Nanobody design against an Arabidopsis limkain-b1-type NYN domain

The starting design was a nanobody modelled against the helical surface of a limkain-b1-type NYN domain from Arabidopsis.

Target sequence: MTSDSVYLYSRYDCFVFSCKVTDDAPPSYSKSFIRDCVNAKTQIFWDIEDFPIPDGLDPESVCQKIKQGLDFRGDVSISVYYEDKTVPEEVLDKYRDARITLHPHGGKSTRLDNMILDILLWSMDNPSDYYHPVNLVVISRNISKETLLNNVLQSCTCTEYNVVVVLPDNFLSQGMPPLPGVNSSWLWKSLLDGGEPIDQSLIDPLVDPLELVDLSRDPTYYCEVCDGPRPTGLN

Starting nanobody: QVQLQESGGGLVQPGGSLRLSCAASGDVKEFLLLGWYRQSPGKQRELVATILDDLDILHVYSVKGRFTISRENAKNAWYLQMNSLKPEDTGVYYCHAMHDPFQNSWGQGTQVTVSS

A model of the two together, with the target as the first chain:
């Protein structure tokens, strides 16, 4: 056994522990056990009233930019949320041509509640685990201010989904409200322009990454220093 | 491990009403979703109504507003009030609770039959 099979400190890639992590944990272990999220299936929940298509683009072009920016190569499904009767039918047809699922609702509160419900129901049909990850992408304004959405996203992160959130372009300049502990965050423009995700340490360095690890749900991780059972492989 | 038990099913004539009850062995305030599903013969189980979060109630009406979901936290229970019943509502009704995406609990089901 090439048993450098150790330990894992980050809510981004992997998790730790049957062993207590101290402040002197080696810095070189941060990314060695990255899950194969690139080839996993992806579901995108997108509020197009909060994040409209930029002028001069169409739904198909934006979908391609999102897929390329995230570099998710598995199957991608997209659900959009909008206020009923505010979008012309010819525009809706462009979303349908791009194979995007349409969810007409009322104003912002109703759209948000239904998006949250759809995320939870979708999770029942699309379980994620360490060896078979599933990507969850949420594109909705004011995520940091919505307590229920935050709780749902944190719960999905803790249950092994790869959770990605998309934030308004002025997020970093607006006196940074707390952001839920998710796997990665993107500014909208950076995502569409092929940039990089936000450095998580800039958003909420006080979030304890270990609070996102539920060892009761993944018994295959252990610290070799503490000695322990073999991992349950992908076999 | 949370146990769920349905009651209140039975035979009813078209246009009638039934009230289904689900009792939970755990604290219902701890769940993200409380819901009711149904399964008609030869069909897949479908969502009928749900409550999202213990502080906010969100009803999803797949049956055009004839059914109403409610909860009673003091009894660790939630209910499906079914009005104006039609023969197409016949099926086995299951209560459902979700603590998180990994932890879903289901009842054993209660039969609802709408026929003259």
């Amino acid at each position: 056994m090439t048993s450098d099979s150790v330990y894992l400190y980050s809510r981004y890639d992997c998790f730790v522990f049957s062993c207590k992590v101290t402040d002197d944990a080696p810095p070189s272990y941060s990314k060695s056990f990255i899950r194969d999220c690139v080839n996993a299936k992806t579901q995108i929940f997108w509020d197009i009233e909060d994040f409209p298509i930029p002028d001069g683009l169409d739904p198909e072009s934006v979908c391609q930019k999102i897929k390329q920016g995230l570099d998710f190569r598995g199957d991608v499904s997209i659900s959009v949320y909008y206020e009923d009767k505010t979008v012309p039918e010819e525009v809706l047809d462009k979303y349908r041509d791009a194979r995007i699922t349409l969810h007409p609702h009322g104003g912002k509160s109703t759209r948000l509640d239904n998006m949250i419900l759809d995320i939870l129901l979708w999770s029942m049909d699309n379980p994620s685990d360490y060896y078979h990850p599933v990507n969850l992408v949420v594109i909705s304004r004011n995520i940091s201010k919505e307590t229920l959405l935050n709780n749902v996203l944190q719960s999905c992160t803790c249950t092994e989904y790869n959770v990605v959130v998309v934030l308004p372009d002025n997020f970093l300049s607006q006196g940074m409200p707390p952001l839920p502990g998710v796997n990665s965050s993107w500014l909208w423009k950076s995502l569409l322009d092929g940039g990089e995700p936000i450095d998580q340490s800039l958003i909420d360095p006080l979030v304890d990454p270990l609070e996102l690890v539920d060892l009761s749900r993944d018994p295959t991780y252990y610290c070799e220093v503490c000695d322990g059972p073999r991992p349950t492989g992908l076999n | 491990q949370v146990q769920l038990q349905e009651s209140g099913g039975g035979l009813v004539q078209p246009g009638g009403s039934l009230r289904l009850s689900c009792a939970a062995s755990g604290d219902v305030k701890e769940f993200l979703l409380l819901g009711w599903y149904r399964q008609s013969p030869g069909k897949q189980r479908e969502l009928v109504a749900t409550i999202l979060d213990d502080l906010d109630i969100l009803h999803v009406y797949s049956v055009k507003g004839r059914f109403t979901i409610s909860r009673e936290n003091a009894k660790n229970a939630w209910y499906l009030q079914m009005n104006s019943l039609k023969p197409e509502d016949t099926g086995v009704y299951y209560c459902h609770a979700m603590h998180d995406p990994f932890q879903n609990s289901w009842g054993q089901g209660t039969q609802v039959t709408v026929s003259s």

Residues are numbered sequentially along each chain, without an antibody numbering scheme. All structures were computed, and each outcome came from comparing predicted interfaces rather than from measurement.

The nanobody sat mainly on a hydrophobic stripe formed by target I116, L117, L120, L121 and M124. CDR1 contributed L32 and L33, CDR2 contributed T50 and L52, and the framework added L47 and W106. In CDR3, H96 and M98 met target M124, while P101 and F102 reached toward target T159.

Round 1. L32P, P101L, Q103S and N104G together gave a large predicted loss. Binder L32 had rested on target L120, and P101 on target S123, S155 and T159, but the variant could not be placed reliably. Moving a proline and adding a glycine may have reshaped both loops. The starting design remained the current lead.

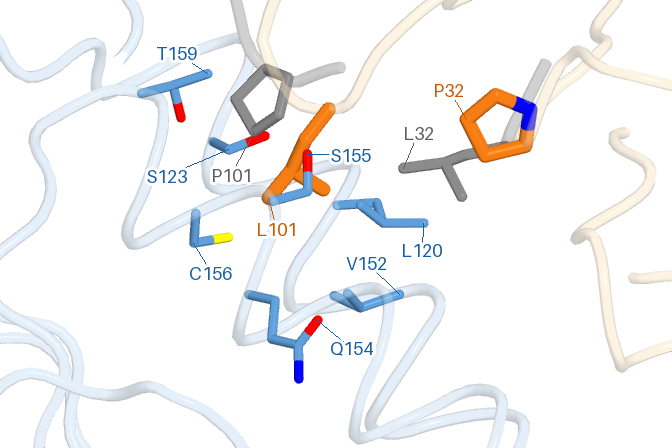
P101L and L32P overlaid on the earlier pose near target L120, S155 and T159, with old side chains gray, new ones orange and target residues blue. The close-ups each come from a single predicted structure, whose polar contacts are dashed; the text counts only contacts that most of the models share.

Round 2. With T50R and F102D, the nanobody was expected to be a much weaker binder. No dependable pose emerged. T50 had touched target L117, and F102 had lain against target S128 and T159. Both replacements were charged, and burying a charge without a partner is usually costly, so the pair was dropped.

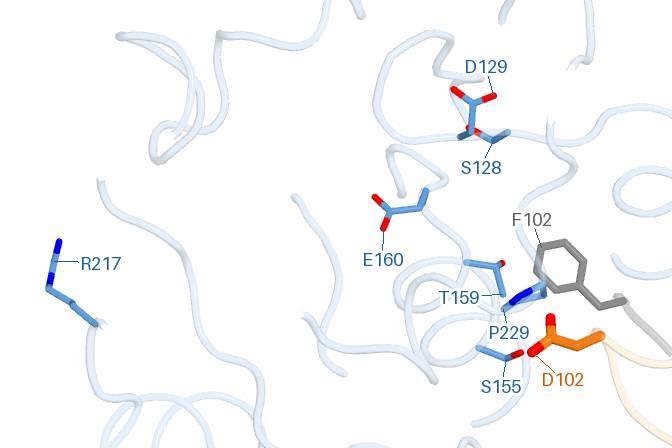
F102D near target S128, D129 and T159.

Round 3. L33T, D53E, M98R and D100N brought a steep predicted loss and left the binding mode uncertain. The two aspartates had only grazed the target, whereas L33 and M98 had between them covered target L117, L120 and M124. Polar replacements over that greasy patch were the likelier cause, though neither was tested alone.

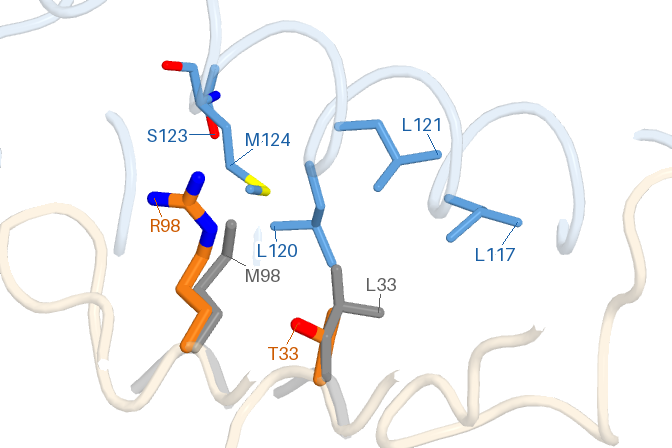
M98R and L33T overlaid on the earlier pose near target L117, L120 and M124.

Round 4. T50W with N104E also produced a large predicted loss, with no convincing placement. N104 had only brushed target M124, and the compact T50 had fitted against target L117. Tryptophan is hydrophobic but may have been too bulky for that space, and glutamate offered little to a methionine.

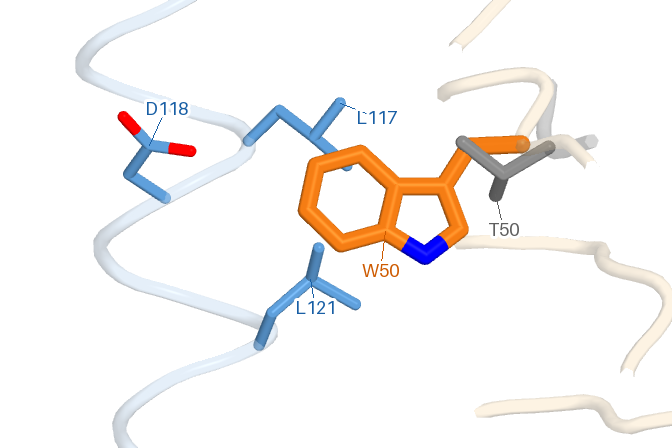
T50W overlaid on the earlier pose near target L117, D118 and L121.

Round 5. L32N, L33W, P101A and F102S were expected to weaken binding sharply. All four original residues had touched the target, the leucines at L120 and the CDR3 pair around T159. Three became smaller or more polar and one much larger, which may explain why no clear pose remained. The current lead was still the starting design.

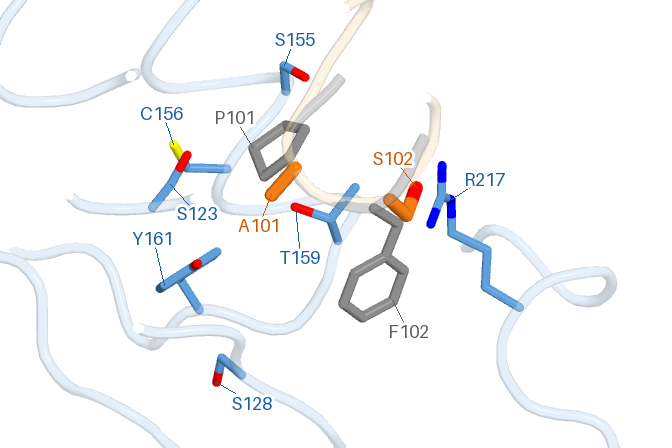
P101A and F102S overlaid on the earlier pose near target S123, S155 and T159.

Round 6. D54N and P101V gave a predicted gain and became the current lead. D54 had made no lasting contact, but the neutral N54 settled against target L148. V101 kept only target S155 of the proline's partners. The pose shifted, and binder F102 now reached target L120, S123, V152, S155, C156 and T159. Either the lost charge or a freer CDR3 backbone could have helped.

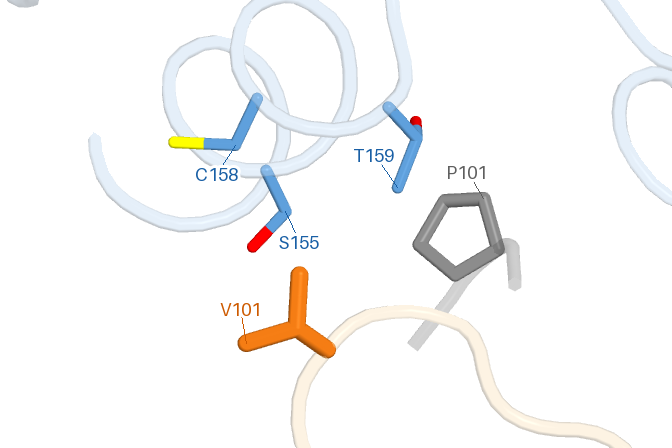
P101V near target S155, C158 and T159, with the old binder overlaid on the new pose.

Round 7. Adding D53Q, L58F, V101Q and F102L was expected to make a stronger binder, and all four were carried forward. Where D53 and L58 had held no stable contact, Q53 met target L148 and F58 spread across target D113, N114 and L117. Q101 only skimmed the surface. L102 covered less than the phenylalanine had, but held target S155, C156 and T159 and added Y161.

Elsewhere, binder L33 picked up target L117, and binder L47 left target L121. Binder N54 formed a hydrogen bond with target D113, although binder D56 now sat close to that same negative charge. The broader CDR2 footprint plausibly drove the improvement.

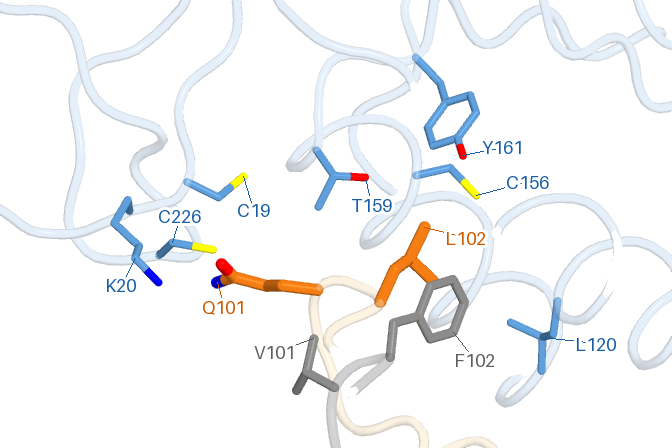
F102L and V101Q near target L120, C156, T159 and Y161.

Round 8. M98P and N104Y caused a heavy predicted loss. M98 had bridged target L120 and M124, and N104 had also come to rest on M124. The variant found no trustworthy pose, perhaps because proline distorted the base of CDR3 or tyrosine crowded it. Neither mutation was kept.

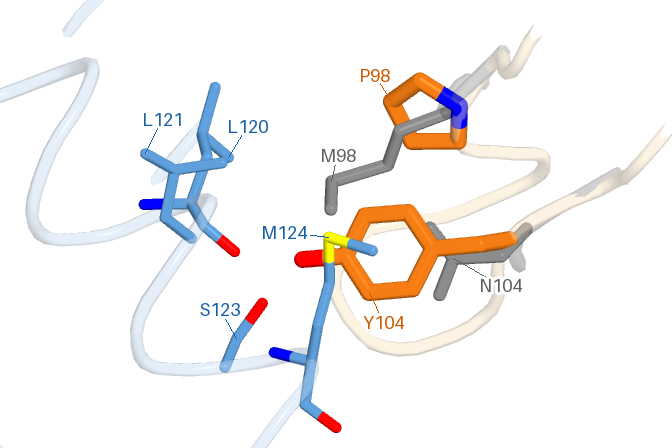
M98P and N104Y overlaid on the earlier pose near target L120 and M124.

Round 9. F58I and D100Q left predicted binding essentially unchanged. I58 touched target D113, N114 and L117 just as F58 had, suggesting that an aromatic ring was not required. Position 100 went from grazing target S155 to making a backbone hydrogen bond with it. Meanwhile, binder L52 lost target I116 and binder N54 lost its bond to target D113. The current lead stood.

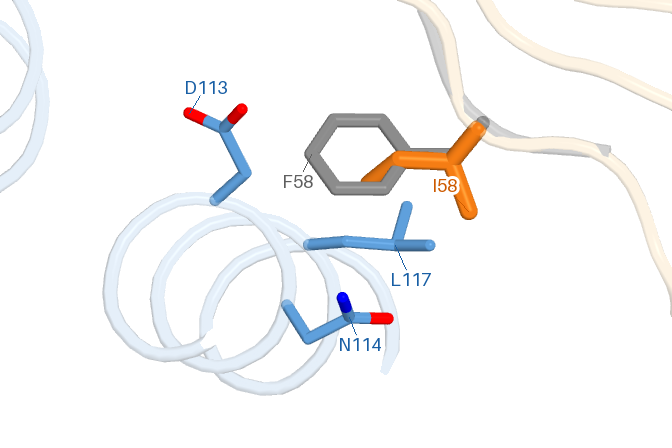
F58I near target D113, N114 and L117, with the old binder overlaid on the new pose.

Round 10. L32F with D56R yielded a predicted gain and became the current lead. L32 had touched only target L120, while the larger F32 also reached L148, N151, V152 and S155, spanning two helices. At binder position 56, repulsion from target D113 gave way to a salt bridge, along with a hydrogen bond to target S109. Both changes made chemical sense, but their shares could not be separated.

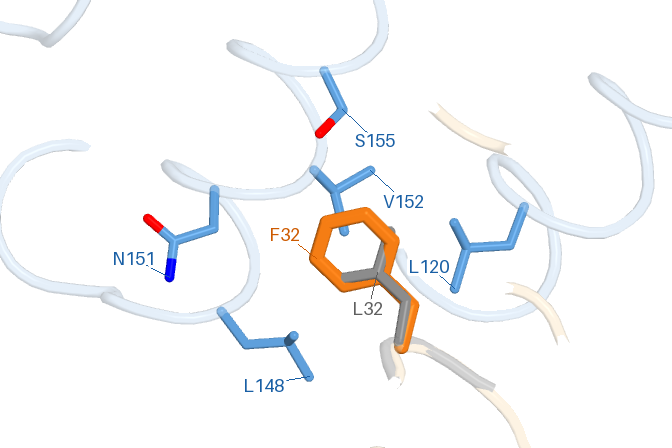
L32F among target L120, L148, N151, V152 and S155.

Round 11. Q53T, N54K, R56H and N104I were expected to make a far weaker binder. All three CDR2 positions disengaged, giving up target S109, D113 and L148, and binder L52 and F58 lost contacts too. I104 stayed on target M124. New packing around target L121 and M124, from binder L33, Y37 and L47, apparently could not compensate. Lysine's positive charge did not keep position 54 at D113.

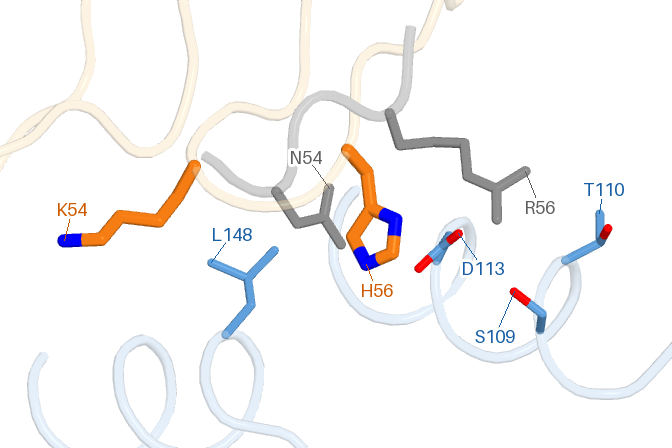
R56H and N54K near target S109, D113 and L148.

Round 12. F32L, L33A, M98I and Q101N made no real predicted difference and were not adopted. L32 retained only target L120 and V152, A33 scarcely reached L120, I98 preserved the methionine's contacts, and N101 stayed peripheral. In a shifted pose, binder Q53 and D100 gained hydrogen bonds to target N151 and S155, while binder R56 lost its bond to S109. The new contacts may have offset the thinner CDR1 packing, so F32 and L33 were not indispensable.

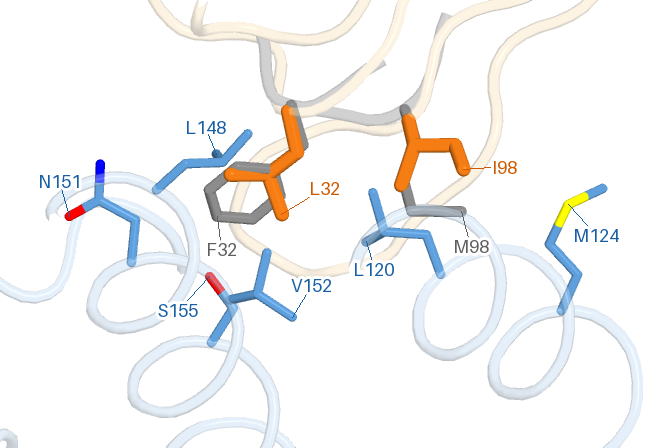
F32L and M98I near target L120, M124 and V152, with the old binder overlaid on the new pose.

Round 13. T50S and N54P led to a predicted loss and were set aside. Lacking threonine's methyl group, S50 hardly met target L117. P54 could not donate the hydrogen bond to target D113 and also left L148. Binder Q53, R56 and L102 each lost a contact as well, consistent with a disturbance spreading beyond the mutated sites.

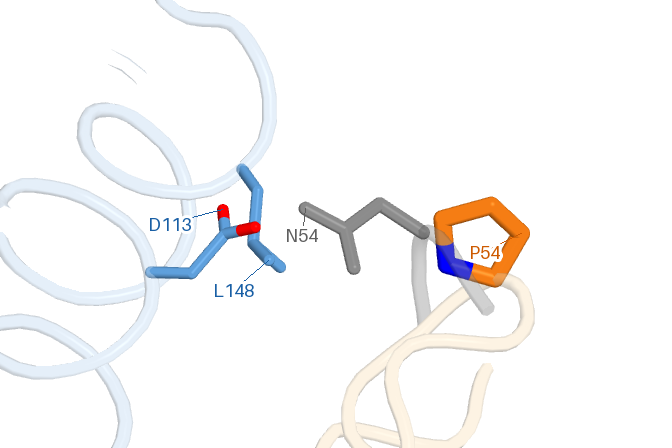
N54P near target D113 and L148.

Round 14. For F32M, L52P, R56S and N104D, the predicted loss was large. The pose moved, and M32 held only target V152. P52 abandoned target D113, I116 and L117, and the short S56 reached neither S109 nor D113. D104 remained on target M124. As in round 11, binder L33 and L47 gained target L121 while CDR2 came loose, which again looked like a poor exchange.

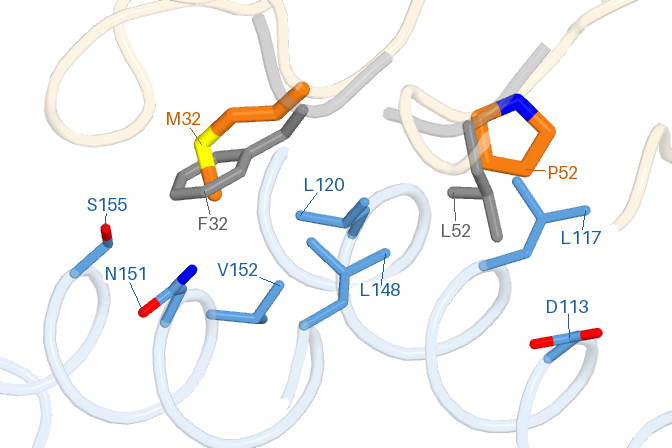
F32M and L52P near target D113, L117, L120 and V152.

Round 15. The L52R and F58S variant was expected to bind much more weakly, and its position on the target was unresolved. L52 and F58 had both covered target L117 and the neighbouring D113. Arginine might in principle pair with that aspartate, but the two mutations probably removed too much hydrophobic cover.

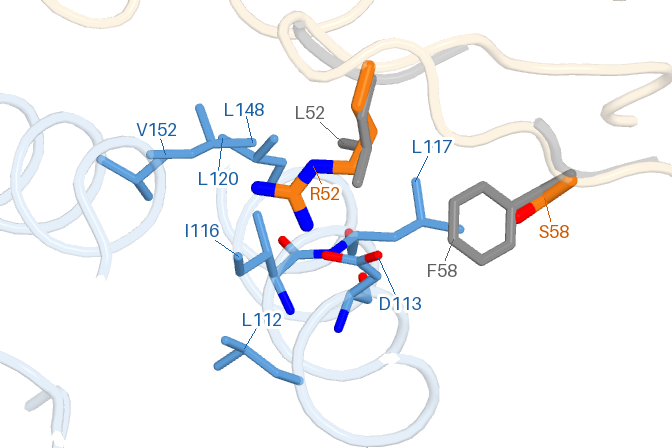
L52R and F58S overlaid on the earlier pose near target D113, I116 and L117.

Round 16. F32M, L52I, N54R and R56V gave a predicted loss. In an altered pose, M32 kept just target L120 and V152, while I52 still packed against target I116 and L117 and added L148. V56 touched target D113 but could not form a salt bridge, and R54 made no lasting contact. Moving the arginine two places thus failed to preserve the charge pair, and the current lead held.

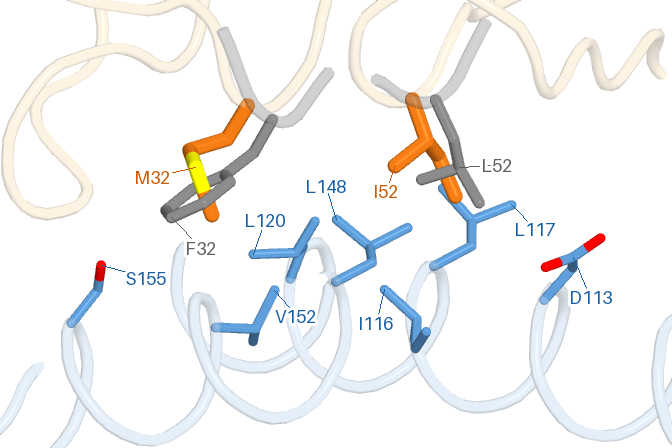
F32M and L52I near target I116, L117, L120 and V152.

Round 17. F32Y and L52R resulted in a large predicted loss, with no credible pose. Tyrosine added a hydroxyl to a ring that had been nestled among target L120, L148 and V152. Arginine again replaced the leucine on target I116 and L117. Its presence in round 15 made it the stronger suspect, leaving the effect of tyrosine unknown.

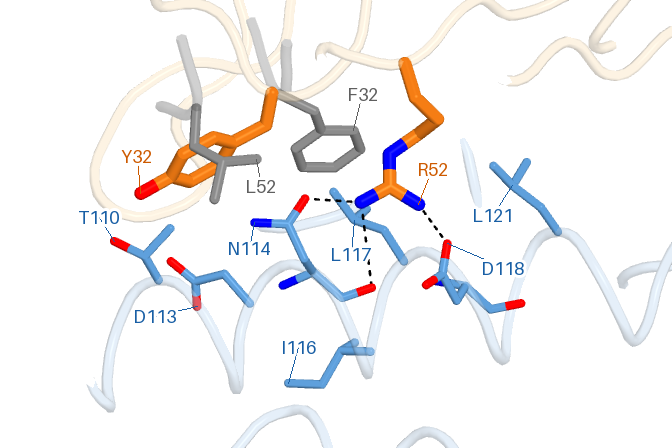
F32Y and L52R near target D113, I116 and L117.

The best design overall was the one from round 10, carrying L32F, D53Q, D54N, D56R, L58F, P101Q and F102L. It had a confidently modelled interface and was expected to be a much stronger binder than the start.

Final nanobody: QVQLQESGGGLVQPGGSLRLSCAASGDVKEFFLLGWYRQSPGKQRELVATILQNLRIFHVYSVKGRFTISRENAKNAWYLQMNSLKPEDTGVYYCHAMHDQLQNSWGQGTQVTVSS

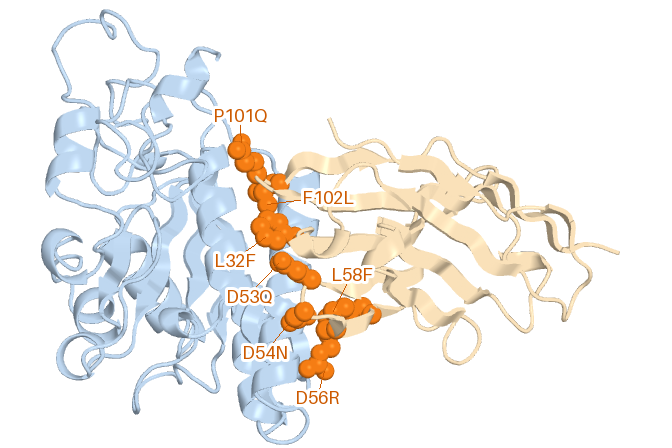
The final complex, with the target pale blue, the binder pale orange and side chains that differ from the start shown as orange spheres.

The predictions favored hydrophobic cover over target I116, L117, L120 and M124. On the binder, that meant compact threonine at 50, leucine at 52, phenylalanine or isoleucine at 58, and methionine or isoleucine at 98, with L33, H96 and W106 in support. Phenylalanine at 32 reached furthest across target L120, L148 and V152, though leucine was tolerated alongside other changes. Leucine at 102 covered target S155, C156 and Y161, while position 101 accepted several side chains.

Around target S109, D113 and L148, the predictions favored neutral amides at binder 53 and 54 and arginine at 56 over the original aspartates. One like-charge pairing remained, between binder D100 and target D13, although the variant carrying D100Q was no better.

The predictions disfavored variants with charges at binder 50, 52, 98 or 102, prolines at 32, 52, 54 or 98, or tryptophan at 33 or 50. They also disfavored trading the CDR2 contacts at target D113 for packing on L121. Every variant that replaced binder N104 fared much worse, though the contacts did not explain a role for it. Because mutations always came in groups, all these preferences were inferred from combinations.